Scientist: The target is a DUF6883 domain-containing protein from Methylobacteriaceae: MSLDDQPTSWLIDQDKITKYLLNLTHRSGGPKPRFFLAFGFAIERPQILAHALASHPILNPPGRERTMPLGYPRLVFEGPLETPDGRAPQIRTVWQCEHPTEARFLTAVPLTR

The starting antibody Fv, numbered sequentially along each chain, is: VH: QVQLQESGPGLVKPSETLSLTCTVSGFSMELKDFHWVRQAPGKGLEWLGVIRAYGRTYYNTPFTSRLTISVDTSKNQFSLKLSSVTAADTAVYYCARSFLFIIDHWGQGTLVTVSS VL: EIVLTQSPDFQSVTPKEKVTITCRASQSVYRNLHWYQQKPDQSPKLLIKHASTLESGIPSRFSGSGSGTDFTLTINSLEAEDAATYYCQQSLRFPLTFGQGTKLEIK

Colleague: All structures and outcomes here are predicted rather than measured, and real binding may differ.

Scientist: How does heavy L31->N, in CDR-H1, affect the thermodynamic favourability of binding?

Colleague: It is predicted to stay about the same, so the parent sequence, our running best, is unchanged. Leucine lies against target Q47, I48 and H51, and its backbone hydrogen-bonds to H51. Asparagine gives up I48 and that bond, but heavy D33 and R52 form hydrogen bonds to target H51, which may compensate.

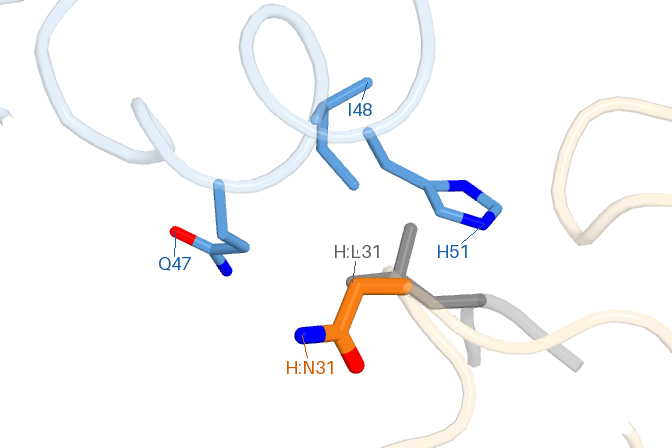
Heavy L31->N, with the old side chain gray, the new one orange, and target Q47, I48 and H51 blue. Throughout, dashed lines are the polar contacts of just the one model drawn; a bond that most other predictions lack is treated as absent in the text.

Scientist: Should I prioritize heavy Y54->F, in CDR-H2, when choosing which binders to make?

Colleague: Yes, predicted binding rises, and this becomes the parent sequence. Tyrosine hydrogen-bonds to target H51 and the backbone of I48 and A52. Phenylalanine lacks the hydroxyl and those bonds, but nestles against target I48 as well as H51, A52 and E82. A plain ring may suit this partly nonpolar spot because it has no hydroxyl to strip of water.

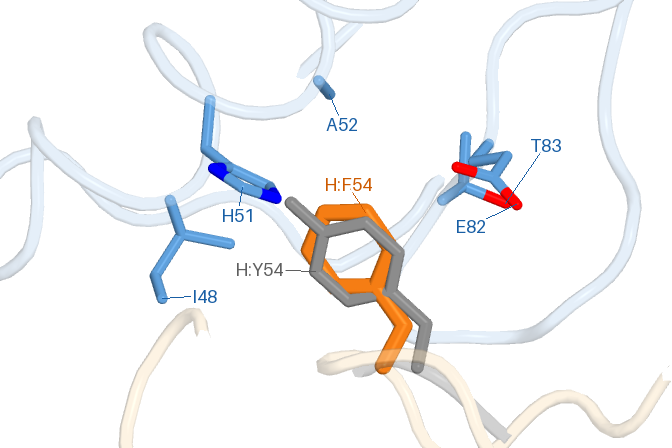
Heavy Y54->F beside target I48, H51, A52, E82 and T83.

Scientist: Would you expect heavy I102->V, in CDR-H3, to destabilise the complex?

Colleague: No, it is predicted to stabilise it, and the mutation is carried forward. Neither residue makes lasting contact with the target, so the contacts don't explain the gain.

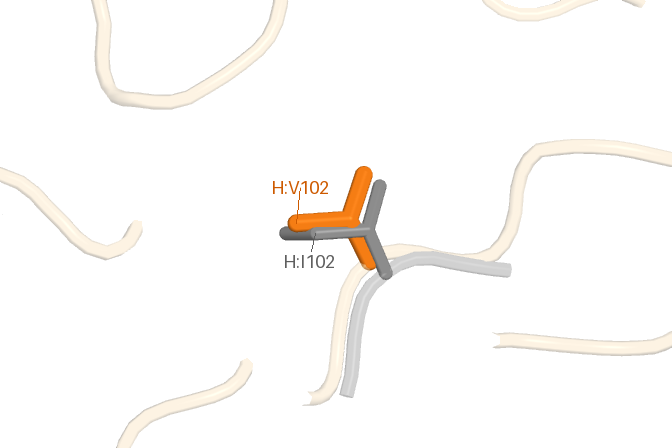
Heavy I102->V, with no target residue close enough to be drawn.

Scientist: What happens to the favourability of binding with heavy E30->S, in CDR-H1?

Colleague: It goes down sharply in the prediction, so glutamate stays. Glutamate forms a salt bridge with target R45 and leans on I48. Serine, short and uncharged, loses the bridge and only grazes I48, which probably accounts for the drop. The backbone bond from heavy L31 to target H51 also disappears.

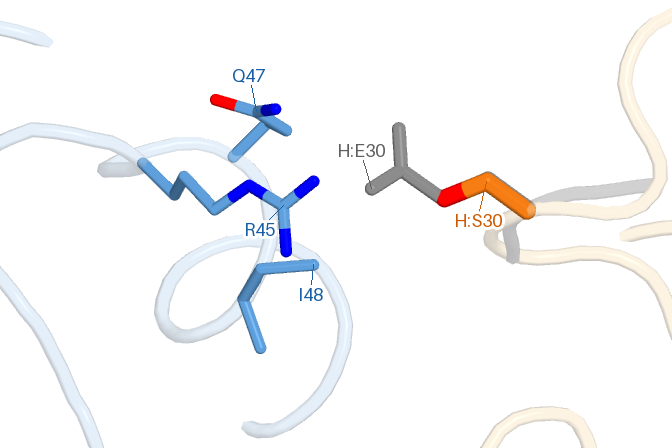
Heavy E30->S beside target R45, Q47 and I48.

Scientist: Does heavy L31->Y deserve priority?

Colleague: No, predicted binding falls a long way. Tyrosine hydrogen-bonds to target Q47 and still touches I48, but loses both the packing and the backbone bond with H51. Heavy E30 also comes away from target I48. The large ring may fit poorly against this helix, and new hydrogen bonds from CDR-H2 don't appear to make up for it.

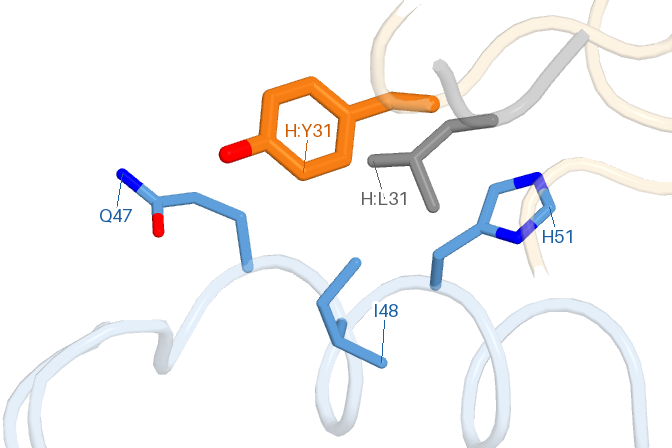
Heavy L31->Y near target Q47, I48 and H51.

Scientist: Would light F94->L, in CDR-L3, destabilise the complex?

Colleague: Yes, the modelled complex is much less stable. Phenylalanine only brushes target L59 in the parent sequence, and leucine has no consistent contact at all. That seems too small a change to explain the loss alone. Several heavy-chain contacts shift too, so the ring may help set how the antibody sits.

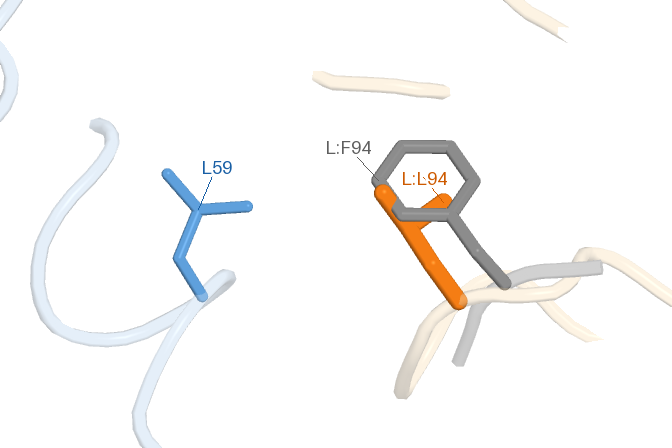
Light F94->L with target L59.

Scientist: How does heavy L100->I, in CDR-H3, affect the favourability of binding?

Colleague: It is predicted to drop steeply. Leucine rests against target A54, whereas isoleucine only skims H51, A54 and I58. The two are equal in size, but isoleucine branches nearer the backbone, which may stop it settling onto the helix.

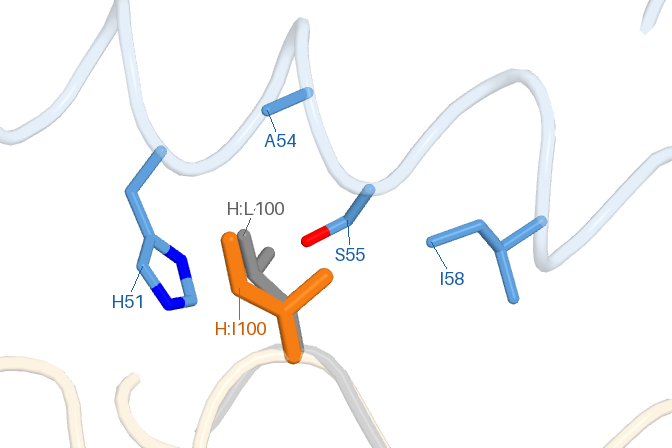
Heavy L100->I beside target H51, A54, S55 and I58.

Scientist: Should heavy E30->W be high on my list?

Colleague: No, deprioritize it; expected binding is far weaker. Tryptophan cannot replace glutamate's salt bridge to target R45. The prediction gives no reliable placement for this variant, so I can't say what the ring touches.

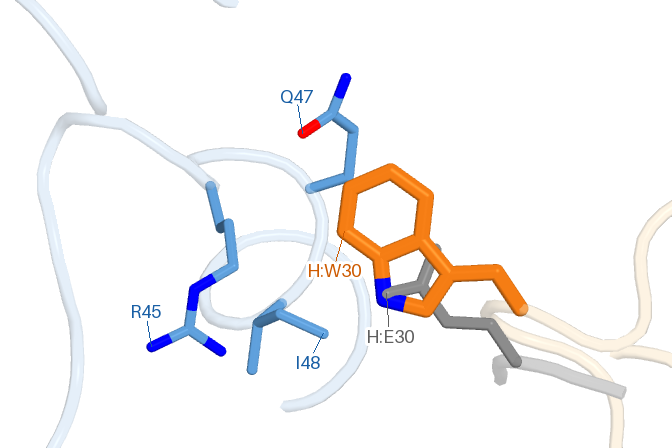
Heavy E30->W with target R45, Q47 and I48.

Scientist: Would you expect heavy E30->L to destabilise the complex?

Colleague: Yes, a large loss of stability is predicted, and again the arrangement is too uncertain to describe. Leucine might in principle suit target I48, but it offers R45 no charge. With small, aromatic and aliphatic replacements all faring badly, I infer that the acid matters.

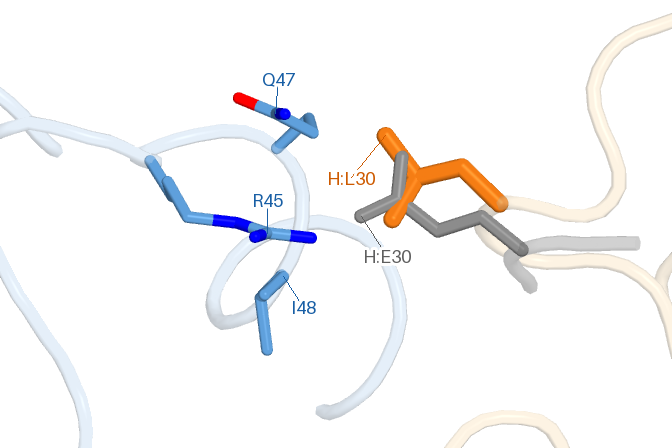
Heavy E30->L near target R45, Q47 and I48.

Scientist: What does heavy L31->E do to the thermodynamics of binding?

Colleague: Computed binding becomes far less favourable. Of leucine's target partners, glutamate keeps only Q47, losing I48 and H51. Heavy E30 also parts from target I48, and heavy F99 from target H51. A carboxylate probably prefers water to the surface that leucine covers.

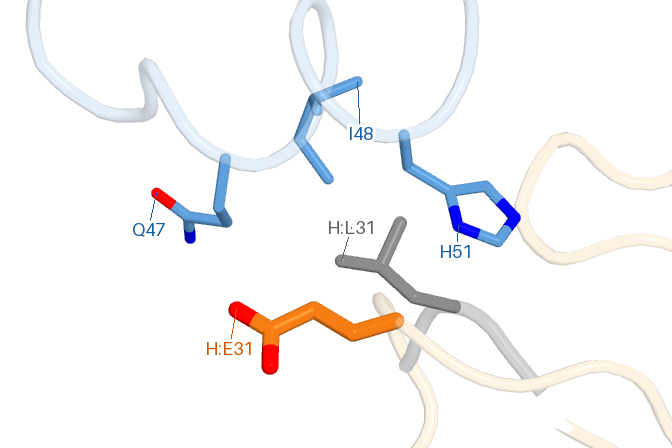
Heavy L31->E beside target Q47, I48 and H51.

Scientist: Should I prioritize heavy F101->Y, in CDR-H3?

Colleague: No, predicted binding falls greatly. Phenylalanine lies across target S55, I58 and L59, a mostly hydrophobic patch where a hydroxyl could be costly to bury. That is only an inference, since the tyrosine variant can't be placed with confidence.

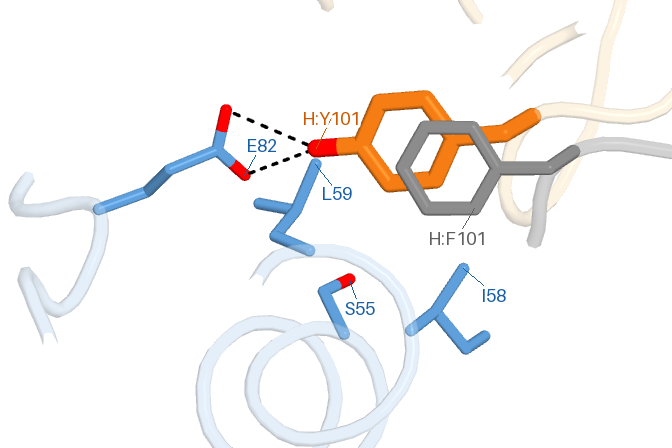
Heavy F101->Y with target S55, I58, L59 and E82.

Scientist: Is heavy L31->Q likely to destabilise the complex?

Colleague: Yes, severely, according to the prediction. Glutamine stays against target Q47 and H51 but loses I48 and the backbone bond to H51. Light R31 also leaves target T8. Asparagine has the same direct partners in the first step and is tolerated, though in a different parent sequence, so those contacts alone don't explain the size of this loss.

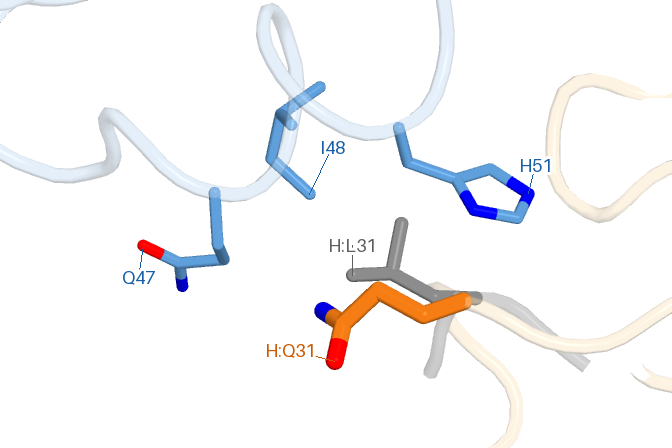
Heavy L31->Q near target Q47, I48 and H51.

Scientist: How is the favourability of binding affected by heavy R52->T, in CDR-H2?

Colleague: It goes up greatly in the prediction, and this becomes the parent sequence. Arginine forms a salt bridge with target E82, while threonine hydrogen-bonds to it and sits against it. Heavy R56 now meets target E82 too, and light Y30 and R31 reach target P62 and T101, respectively. Some contacts go, including heavy L31's backbone bond. A compact polar residue may allow a closer fit than long, flexible arginine, outweighing the lost charge pair.

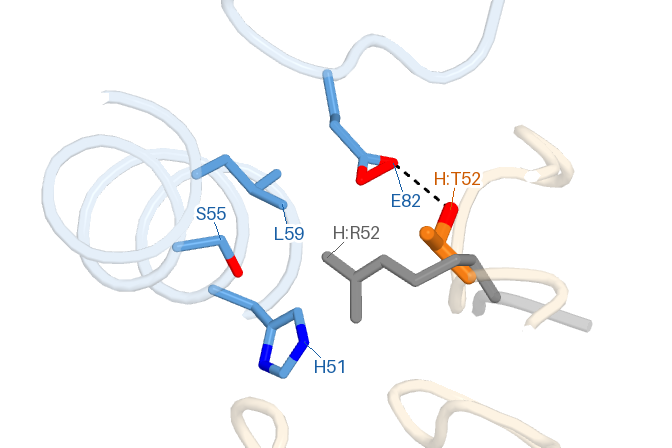
Heavy R52->T beside target H51, S55, L59 and E82.

Scientist: On that parent sequence, is heavy L31->K worth prioritizing?

Colleague: No, predicted binding falls, so leucine stays. Lysine keeps target Q47 and H51 and restores the backbone bond to H51, while heavy E30 gains a hydrogen bond to target Q47. But lysine loses target I48, and the added bonds may not repay putting a charge on this partly nonpolar surface.

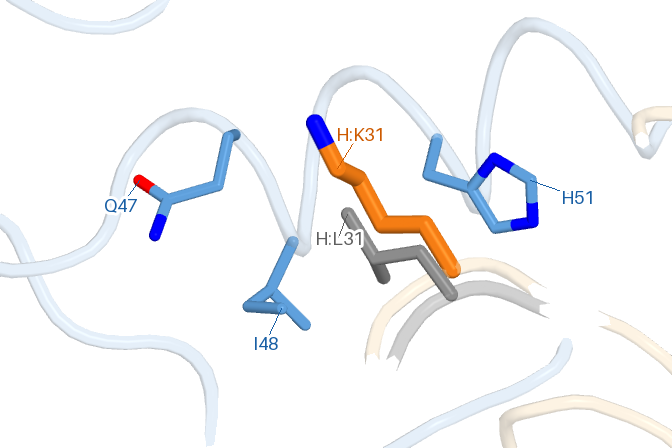
Heavy L31->K with target Q47, I48 and H51.

Scientist: Would you expect heavy L100->W to destabilise the complex?

Colleague: Yes, the complex is predicted to be less stable. Leucine now touches target H51, A54 and I58. Tryptophan keeps these and adds S55, but light R31 loses target T101. The bulky ring may nudge the antibody out of position. As with isoleucine, shape seems to matter more than simply being hydrophobic.

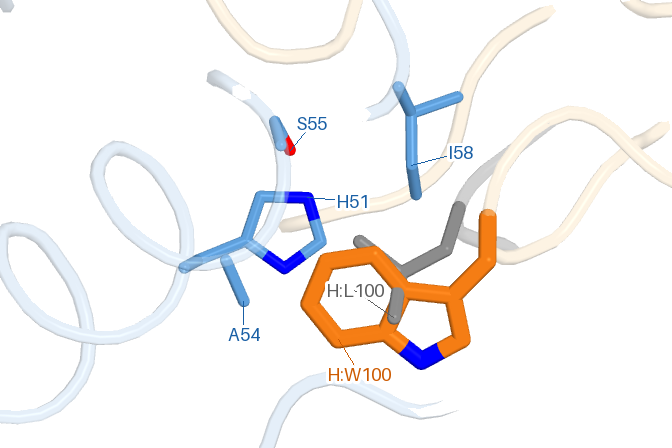
Heavy L100->W near target H51, A54, S55 and I58.

Scientist: How does light Y30->H, in CDR-L1, affect the favourability of binding?

Colleague: It is predicted to be essentially unaffected, so this step leaves the parent sequence alone. Tyrosine lies against target loop residues L3, D4, Q6 and P62. Histidine keeps D4 and Q6, loses P62, and trades packing against L3 for a hydrogen bond to its backbone. Heavy R56 also gains a salt bridge with target E82, so gains and losses may cancel.

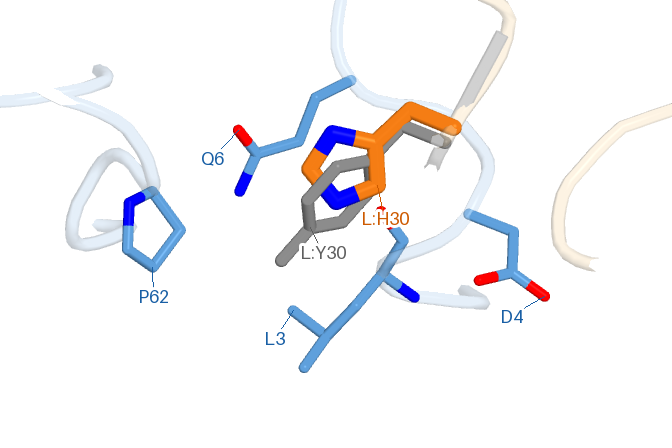
Light Y30->H beside target L3, D4, Q6 and P62.

Scientist: Which design comes out best overall?

Colleague: The one combining heavy Y54->F, I102->V and R52->T. It is predicted to bind far better than the start, with a confidently modelled interface: VH: QVQLQESGPGLVKPSETLSLTCTVSGFSMELKDFHWVRQAPGKGLEWLGVITAFGRTYYNTPFTSRLTISVDTSKNQFSLKLSSVTAADTAVYYCARSFLFVIDHWGQGTLVTVSS VL: EIVLTQSPDFQSVTPKEKVTITCRASQSVYRNLHWYQQKPDQSPKLLIKHASTLESGIPSRFSGSGSGTDFTLTINSLEAEDAATYYCQQSLRFPLTFGQGTKLEIK

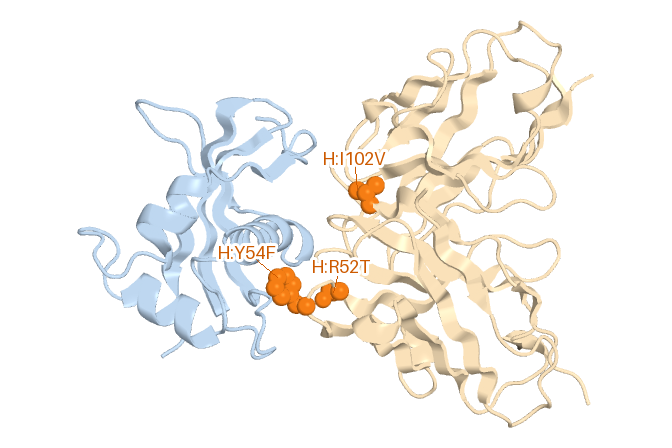
The whole final complex, with the target pale blue, the binder pale orange and the side chains that differ from the start as orange spheres.

Scientist: What does this target want from a binder?

Colleague: The predictions favor well-fitted hydrophobic side chains along the target's helical surface from Q47 to L59: leucine at heavy 31 and 100, and phenylalanine at heavy 54 and 101 and light 94. Beside these, they favor glutamate at heavy 30 to pair with target R45, and threonine at heavy 52 to hydrogen-bond with target E82. Valine is preferred to isoleucine at heavy 102, for no evident reason.

The light chain covers the target's loops, where either tyrosine or histidine serves at light 30. Light R31 forms a salt bridge with target D5, though no step tests its importance.

The predictions argue against removing the acid at heavy 30, putting a ring hydroxyl at heavy 54 or 101, changing the branching or adding bulk at heavy 100, and shrinking light 94 to leucine. At heavy 31, they disfavor charged, aromatic and long polar residues; of the replacements tried, only asparagine is tolerated.